# Design review: a helical minibinder for a Marininema endospore appendage protein

A glutamate stands out at this site, the only acidic residue on a stretch of beta strands rich in valine, leucine and isoleucine. It belongs to the target, the endospore appendages core domain-containing protein of Marininema mesophilum, of which the sequence here may be a single domain. All structures and effects on binding below are computed estimates, and none was measured.

Target sequence: MSCCSSRATCPDPTRFQEEICGNFSTDLGTDNTVWKSYTSSGSTPGPFYVMTLNVYADTTSFPVVVEVVTPAGLIILTPPASEIAAGTTKSFTLLSVNAVNIHAIAGGQRITGKYSITLYRNIF

Starting binder, 68 residues: SYRARIEREARRLAREALGDPDDPDYQATMAEIDAARQVKDDAAGTYALMEIYHRWQAVVAEKARRRQ

A model of the two together, with the target as the first chain:
């Protein structure tokens, strides 16, 4: 990382990037946590992460629900009528995410697909 | 189950947003949640609860912005 563009100023903060990819396949009408921040005691306020989350539903999938857990509580990213339809992708840029849940509306509605998560943090 | 969790979260959020059990809006919202819980079709009941949750989440988020 280079110094600031003015040549005599402070260096840019170091940015640290982590990438996680995975699949989901479930027909349970319950939570399916695909990513969780492993903080020491669990309920710590969100760290300095910015998250880019992409979720793709396979062409044979039932509609996909995506939720995140934040210090402010559960946030439904795909409220009714905004579920991820088969063969489509939705992308989200999020702050302070502690967990990502990807699941069906109800049991027996099999969902399948892929997700990718990119995390950005500043190291001081 | 997710339906049971989203019911609990909807009640919690409505209490946070409205606060006063004697408020007619509080009473109406709790009755709406009770009705959604009784919907026979599991998916339809879950959708109804998600709508209630989403509505009150927007209200709580707006209140939080105003306090900043």
């Amino acid at each position: 990382m280079s110094c600031c563009s003015s040549r005599a100023t402070c260096p840019d903060p170091t940015r640290f990037q982590e990438e996680i990819c995975g699949n989901f396949s479930t027909d349970l009408g319950t939570d399916n946590t695909v990513w969780k921040s492993y903080t020491s005691s669990g309920s710590t306020p969100g760290p300095f992460y910015v998250m880019t989350l992409n979720v793709y539903a396979d062409t044979t999938s039932f509609p996909v629900v995506v939720e995140v857990v934040t210090p402010a509580g559960l946030i439904i990213l795909t409220p009714p009528a905004s579920e991820i339809a088969a063969g489509t992708t939705k992308s989200f840029t999020l702050l302070s995410v502690n967990a990502v849940n990807i699941h069906a509306i109800a049991g027996g509605q099999r969902i399948t697909g892929k997700y990718s998560i990119t995390l950005y943090r500043n190291i001081f | 189950s997710y339906r049971a969790r989203i019911e609990r979260e909807a009640r919690r959020l409505a209490r946070e947003a409205l606060g006063d059990p004697d408020d007619p809006d509080y009473q109406a919202t709790m009755a709406e949640i009770d009705a959604a819980r009784q919907v026979k079709d599991d998916a339809a009941g879950t959708y109804a609860l998600m709508e209630i949750y989403h509505r009150w989440q927007a209200v709580v988020a707006e209140k939080a912005r105003r306090r900043q």

The binder met the target with its first and third helices. On the first, Tyr2 and Arg5 converged on that glutamate, Glu67. The third lay against the target's Val65, Leu74 and Ile76 and reached the loops carrying Pro80 and Ile105. Each variant was built on and compared with the best design so far, called the reference. All changes were in the binder.

## 1. Arg5Asn

Arg5Asn was predicted to weaken binding. From the first helix, the arginine had formed salt bridges with the target's Asp31 and Glu67. Asparagine is shorter and neutral, so it probably could not serve this acidic pair. The variant had no reliable pose.

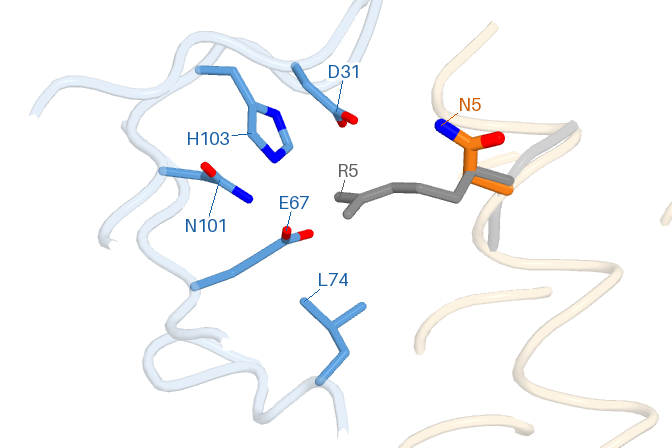
Arg5Asn overlaid on the reference pose near target Asp31 and Glu67, with the old side chain gray, the new one orange and target residues blue. These views use one predicted model apiece and draw its polar contacts as dashes; the text counts only contacts that most of the models share.

## 2. Ser1His/Asp42Gln

The Ser1His/Asp42Gln variant was expected to be a much weaker binder. Ser1, at the start of the chain, had only grazed target Gly29 and Thr30, while Asp42 in the third helix had rested on target Ala106. Both replacements were larger and one removed a charge, but the variant's placement was uncertain and neither could be singled out.

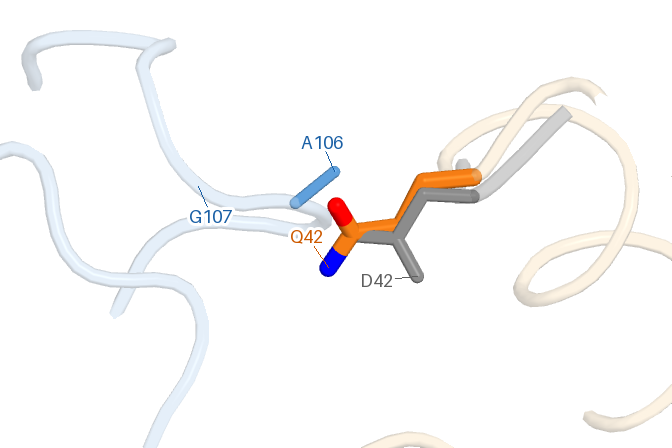
Asp42Gln beside target Ala106 and Gly107.

## 3. Ile6Leu/Ala43Trp

Together, Ile6Leu/Ala43Trp were predicted to be severely damaging. Ile6 in the first helix had brushed target Leu74 and Ile76, and Ala43 in the third had lain just within reach of target Ile105, Ala106 and Gln109. A tryptophan might crowd that loop, though the paired change and the lack of a dependable pose left the cause open.

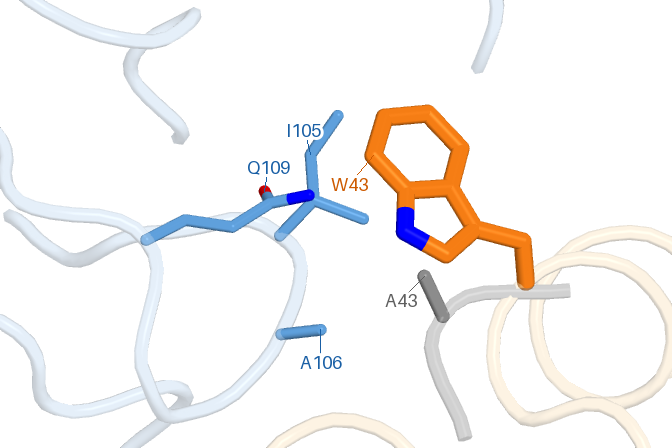
Ala43Trp with target Ile105, Ala106 and Gln109.

## 4. Tyr2Thr

Tyr2Thr was predicted to impair binding greatly. The tyrosine had packed against target Glu67 and His103 and hydrogen-bonded to Glu67, while its backbone bonded to that of target Gly29. Threonine keeps a hydroxyl but lacks the ring and its reach, which may explain why the variant could not be placed with confidence.

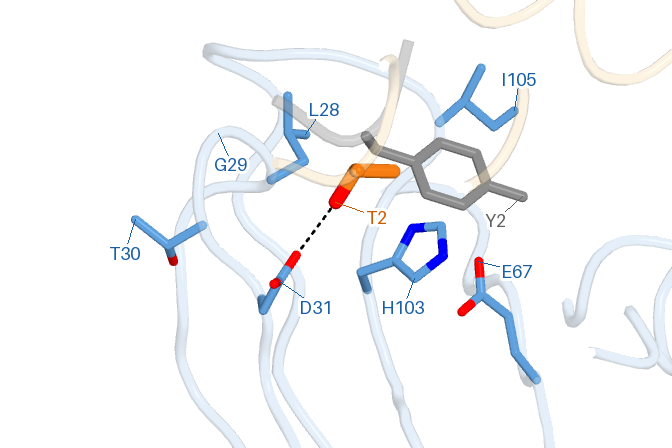
Tyr2Thr among target Gly29, Glu67 and His103.

## 5. Tyr47Arg

With Tyr47Arg, the binder was predicted to bind far better, and this variant became the reference. The tyrosine, in the third helix, had packed on target Pro80, Glu83 and Ile105 and hydrogen-bonded to Glu83. Arginine preserved that packing and turned the hydrogen bond into a salt bridge. It apparently suited a spot that offers nonpolar surface for a long stem and a carboxylate for a positive tip.

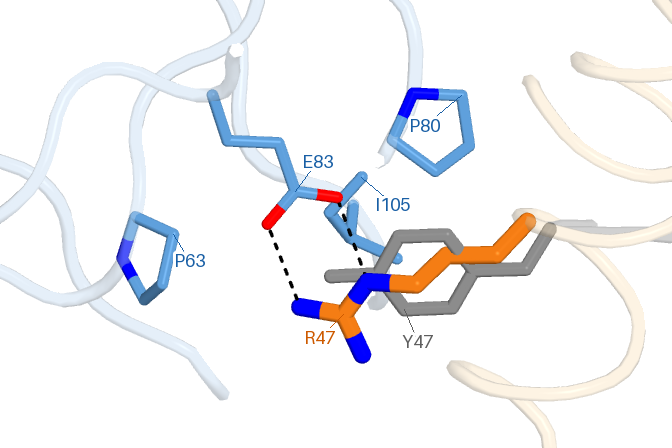
Tyr47Arg facing target Pro80, Glu83 and Ile105.

## 6. Arg47Val

Arg47Val was predicted to weaken binding sharply. Valine has no charge to pair with target Glu83 and was probably too short to cover target Pro80 and Ile105 as arginine had. No trustworthy pose emerged.

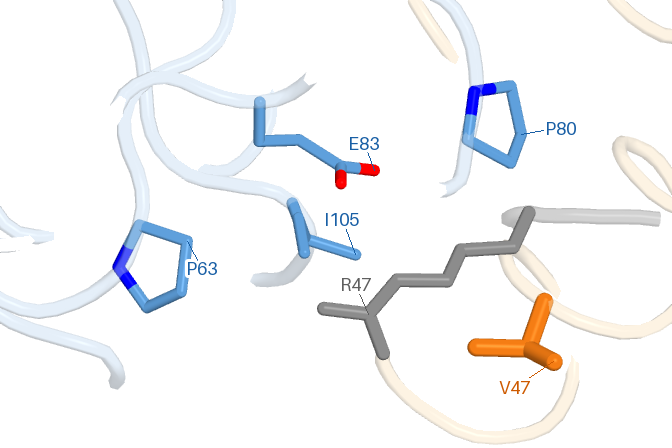
Arg47Val near target Pro80, Glu83 and Ile105.

## 7. Thr46Tyr

Thr46Tyr was expected to give a much weaker binder. The small threonine had sat against target Ile105, one helical turn from the binder's Met50, which also touched that residue. There may have been no room for an aromatic ring, although the uncertain pose could not confirm a clash.

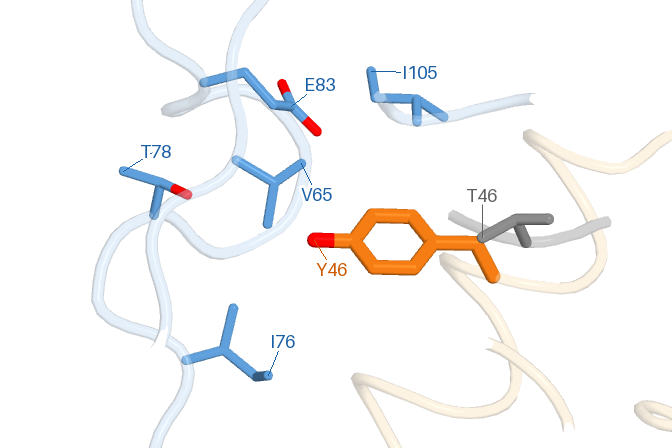
Thr46Tyr with target Val65, Ile76 and Ile105.

## 8. Ala61Ile

Ala61Ile was predicted to be tolerated, with essentially no change in binding. Ala61, far along the third helix, had made no consistent contact, whereas isoleucine reached target Ile75. Nonpolar contact at this edge of the site seemed to add little, and the reference kept its alanine.

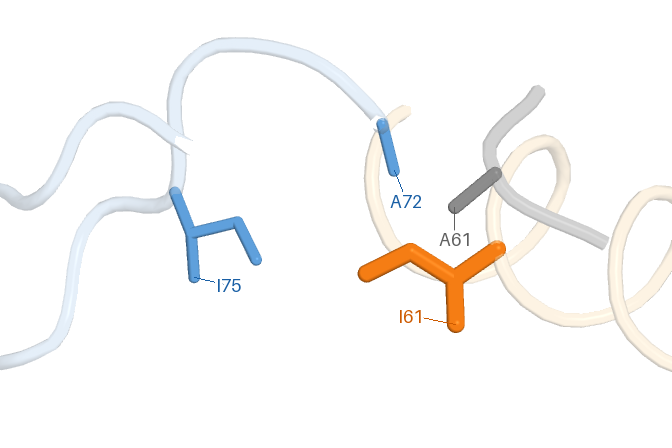
Ala61Ile near target Ala72 and Ile75.

## 9. His54Val

The His54Val variant was predicted to bind about as well as the reference and was not carried forward. Histidine, in the third helix, had leaned on target Pro79; valine leaned on target Ile76 instead. The binder's Arg47 also lost its packing against target Glu83, though not the salt bridge. The gain and losses may have roughly cancelled.

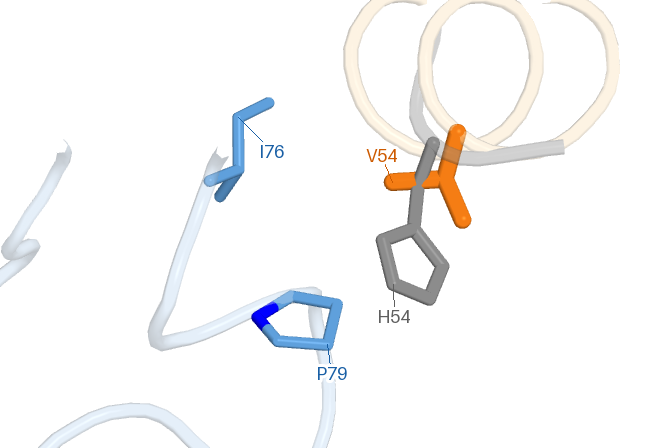
His54Val beside target Ile76 and Pro79.

## 10. Ile6Phe

Ile6Phe was predicted to be highly damaging. Isoleucine had only skimmed target Ile76, and phenylalanine packed on both Leu74 and Ile76, but other contacts shifted. The binder's Tyr2 gained packing on target Gly29 and Thr30 and a hydrogen bond to His103, while losing its backbone bond to Gly29. Binder Arg5 stopped packing on target Asp31, and binder Arg47 on target Pro80. The ring probably won its local contact by disturbing how both helices sat.

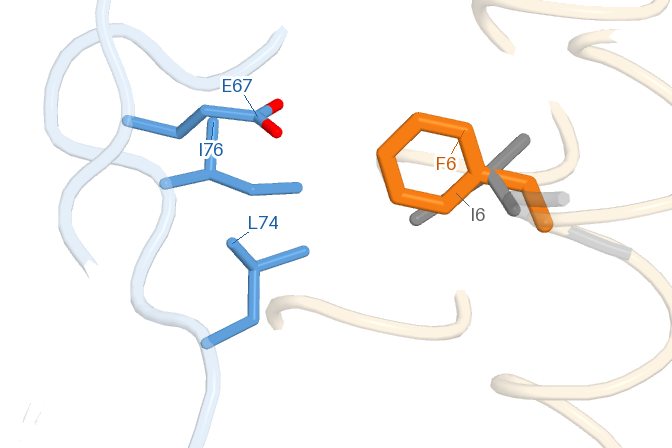
Ile6Phe with target Glu67, Leu74 and Ile76.

## 11. Arg5Ile

Arg5Ile was predicted to bind far worse. It put a nonpolar group where arginine had paired with target Asp31 and Glu67, and the variant found no convincing pose. Together with the asparagine result, this suggested a need for length and positive charge here.

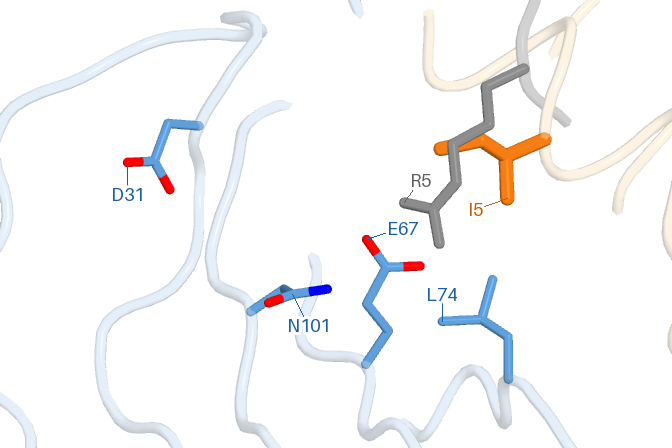
Arg5Ile near target Asp31 and Glu67.

## 12. Asp42Phe

A large impairment of binding was predicted for Asp42Phe. It replaced the short acidic side chain resting on target Ala106 with a bulky ring, and the pose became unreliable. That modest contact did not explain so large an effect, though both variants that enlarged this residue and removed its charge had fared badly.

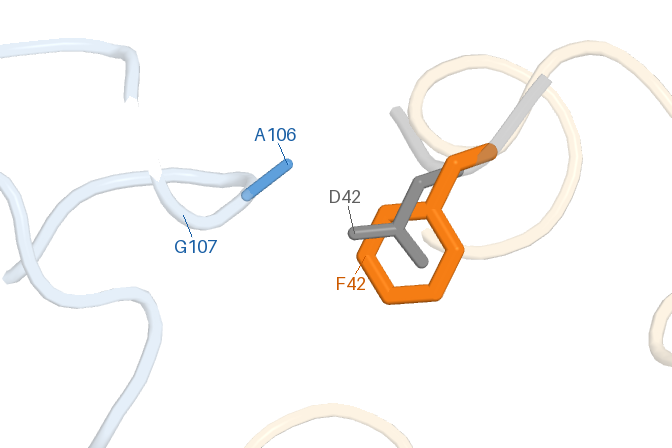
Asp42Phe overlaid on the reference pose beside target Ala106 and Gly107.

## 13. Arg47Trp

The Arg47Trp variant was expected to be a far weaker binder. Tryptophan offers ample surface for target Pro80 and Ile105, but it is rigid and cannot form a salt bridge with Glu83. Its placement was doubtful, and the result suggested that size alone could not stand in for arginine.

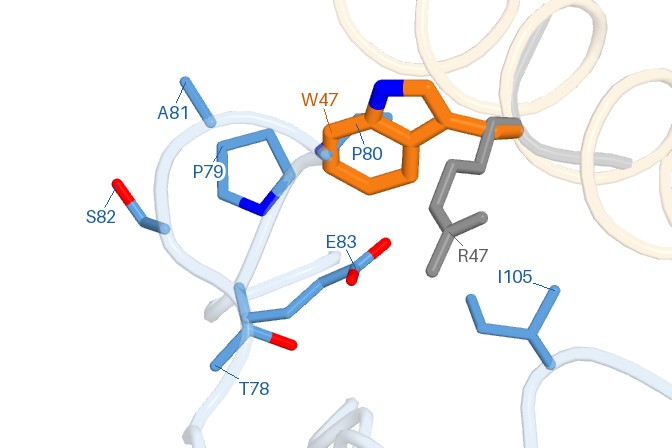
Arg47Trp overlaid on the reference pose near target Pro80, Glu83 and Ile105.

## 14. Tyr2Lys

Tyr2Lys was predicted to weaken binding drastically. Lysine could in principle pair with target Glu67, but it lacks the flat ring that had packed there and on target His103, and the binder's Arg5 already supplied a positive charge. No secure pose was obtained. As with threonine, losing the ring was a plausible cause.

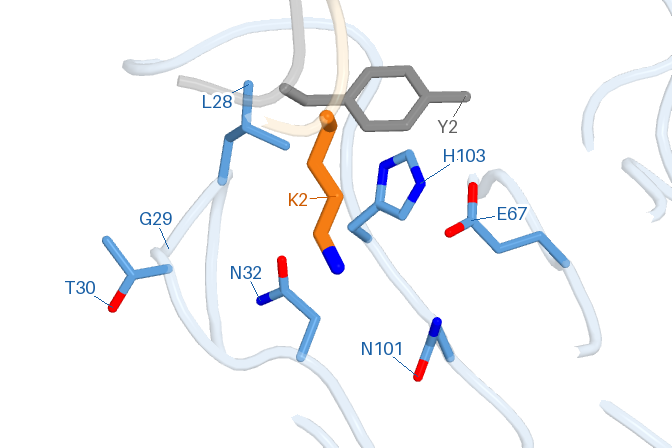
Tyr2Lys near target Gly29, Glu67 and His103.

## 15. Ala43Met/Arg47Leu

The combination Ala43Met/Arg47Leu was predicted to bind much worse. Methionine added bulk where alanine had just touched the target's Ile105, Ala106 and Gln109, and leucine gave up the salt bridge to target Glu83. The charge loss might have sufficed, judging by valine and tryptophan, but the two effects were not separated and the pose was uncertain.

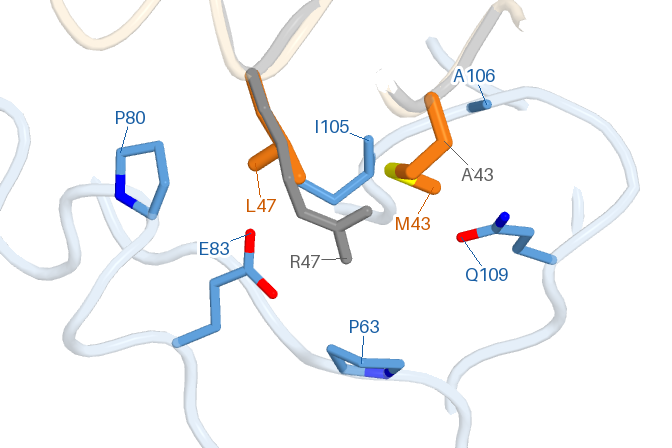
Ala43Met/Arg47Leu overlaid on the reference pose near target Glu83, Ile105 and Ala106.

## 16. Tyr2Arg/His54Asn

Tyr2Arg/His54Asn was predicted to impair binding severely, and no dependable pose resulted. The first change removed the tyrosine from target Glu67 and His103; the second put a small polar group where histidine had touched target Pro79. The outcome agreed with the earlier tyrosine replacements but said little about asparagine alone.

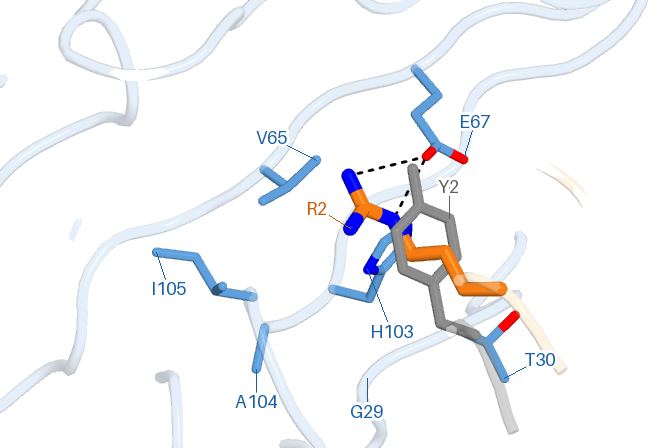
Tyr2Arg with target Val65, Glu67 and His103.

## 17. His54Phe

His54Phe was predicted to be very damaging. Phenylalanine might seem a natural partner for target Pro79, on which histidine had rested, yet the variant could not be reliably placed. Since valine had been tolerated, the larger ring was a likelier problem than the loss of polarity.

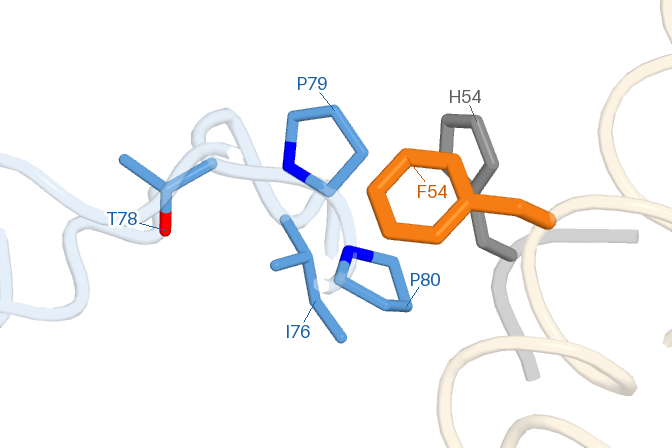
His54Phe near target Ile76, Pro79 and Pro80.

## 18. His54Ile

His54Ile was predicted to strengthen binding and was taken into the reference. Isoleucine packed on both target Ile76 and Pro79, where histidine had reached only the proline and valine only Ile76. One carbon more than valine seemed enough to span the gap without the bulk of phenylalanine. The binder's Arg47 again lost packing on target Glu83 while keeping its salt bridge.

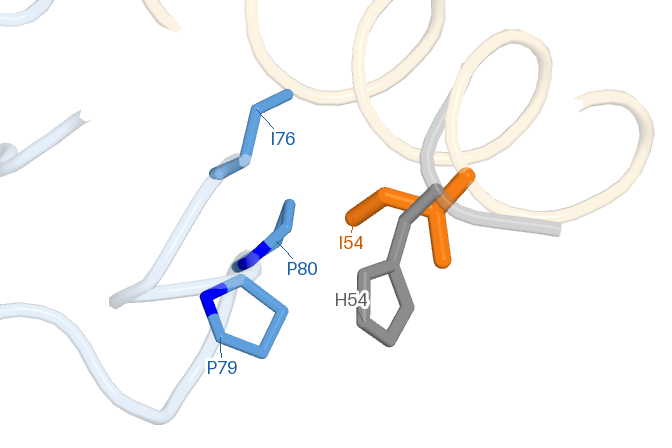
His54Ile with target Ile76, Pro79 and Pro80.

## 19. Ala10Ser/Thr29Met

Ala10Ser/Thr29Met was predicted to be advantageous, and both changes were kept. These binder positions, in the first and second helices, had no steady contact with the target before or after. Elsewhere, binder Tyr2 gained packing on target Val65, Ile6 on target Ile76, and Glu9 on target Leu74. The pair may have adjusted how the first helix lay, but neither change could be credited alone.

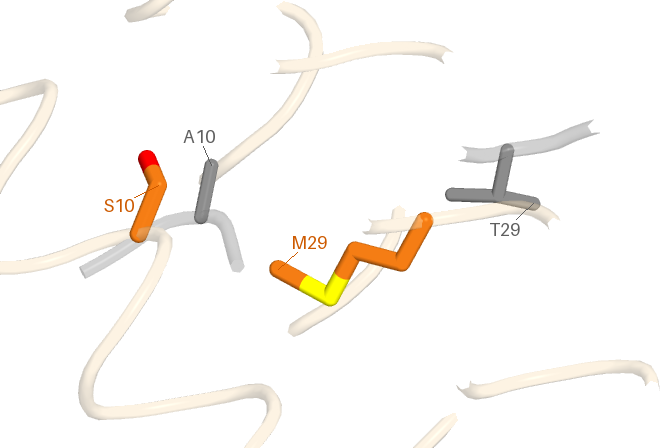
Ala10Ser/Thr29Met, with no target residue close enough to be drawn.

## The best design and what the target favors

The best design carried Ala10Ser/Thr29Met/Tyr47Arg/His54Ile. It was predicted to bind far better than the starting binder, and its interface was modelled with confidence.

Final sequence: SYRARIERESRRLAREALGDPDDPDYQAMMAEIDAARQVKDDAAGTRALMEIYIRWQAVVAEKARRRQ

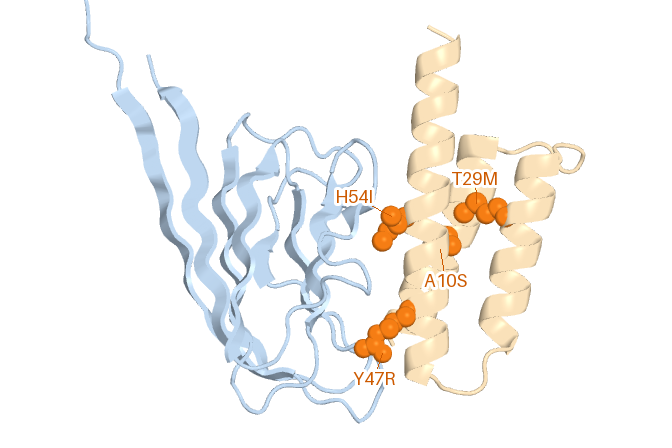
The final complex, with the target pale blue, the binder pale orange and the side chains that differ from the start as orange spheres.

The predictions favored a nonpolar center flanked by salt bridges to the target's glutamates. At Glu67, they favored binder Arg5 for charge, alongside Tyr2, which hydrogen-bonded to the glutamate and packed on target Val65 and His103. At target Glu83, they favored binder Arg47, whose long side chain also covered target Pro80 and Ile105.

In the center, binder Met50 touched target Val65, Ile76, Pro79, Pro80 and Ile105, and binder Tyr53 packed on target Leu74 and Ile76. Tyr53 and the binder's Gln57 also hydrogen-bonded to the backbone of Leu74. These binder residues were never varied, so their importance was inferred from contacts alone. Beside them, a medium, branched nonpolar side chain was preferred at binder position 54, with isoleucine ahead of valine.

The predictions argued against replacing Tyr2 or either interface arginine, and against large aromatic rings at binder positions 6, 42, 46 and 54. Keeping position 43 small looked prudent, though it was only changed in pairs. Extra contact was not enough in itself: the modelled interface favored side chains that filled a gap or paired a charge while leaving both helices well seated.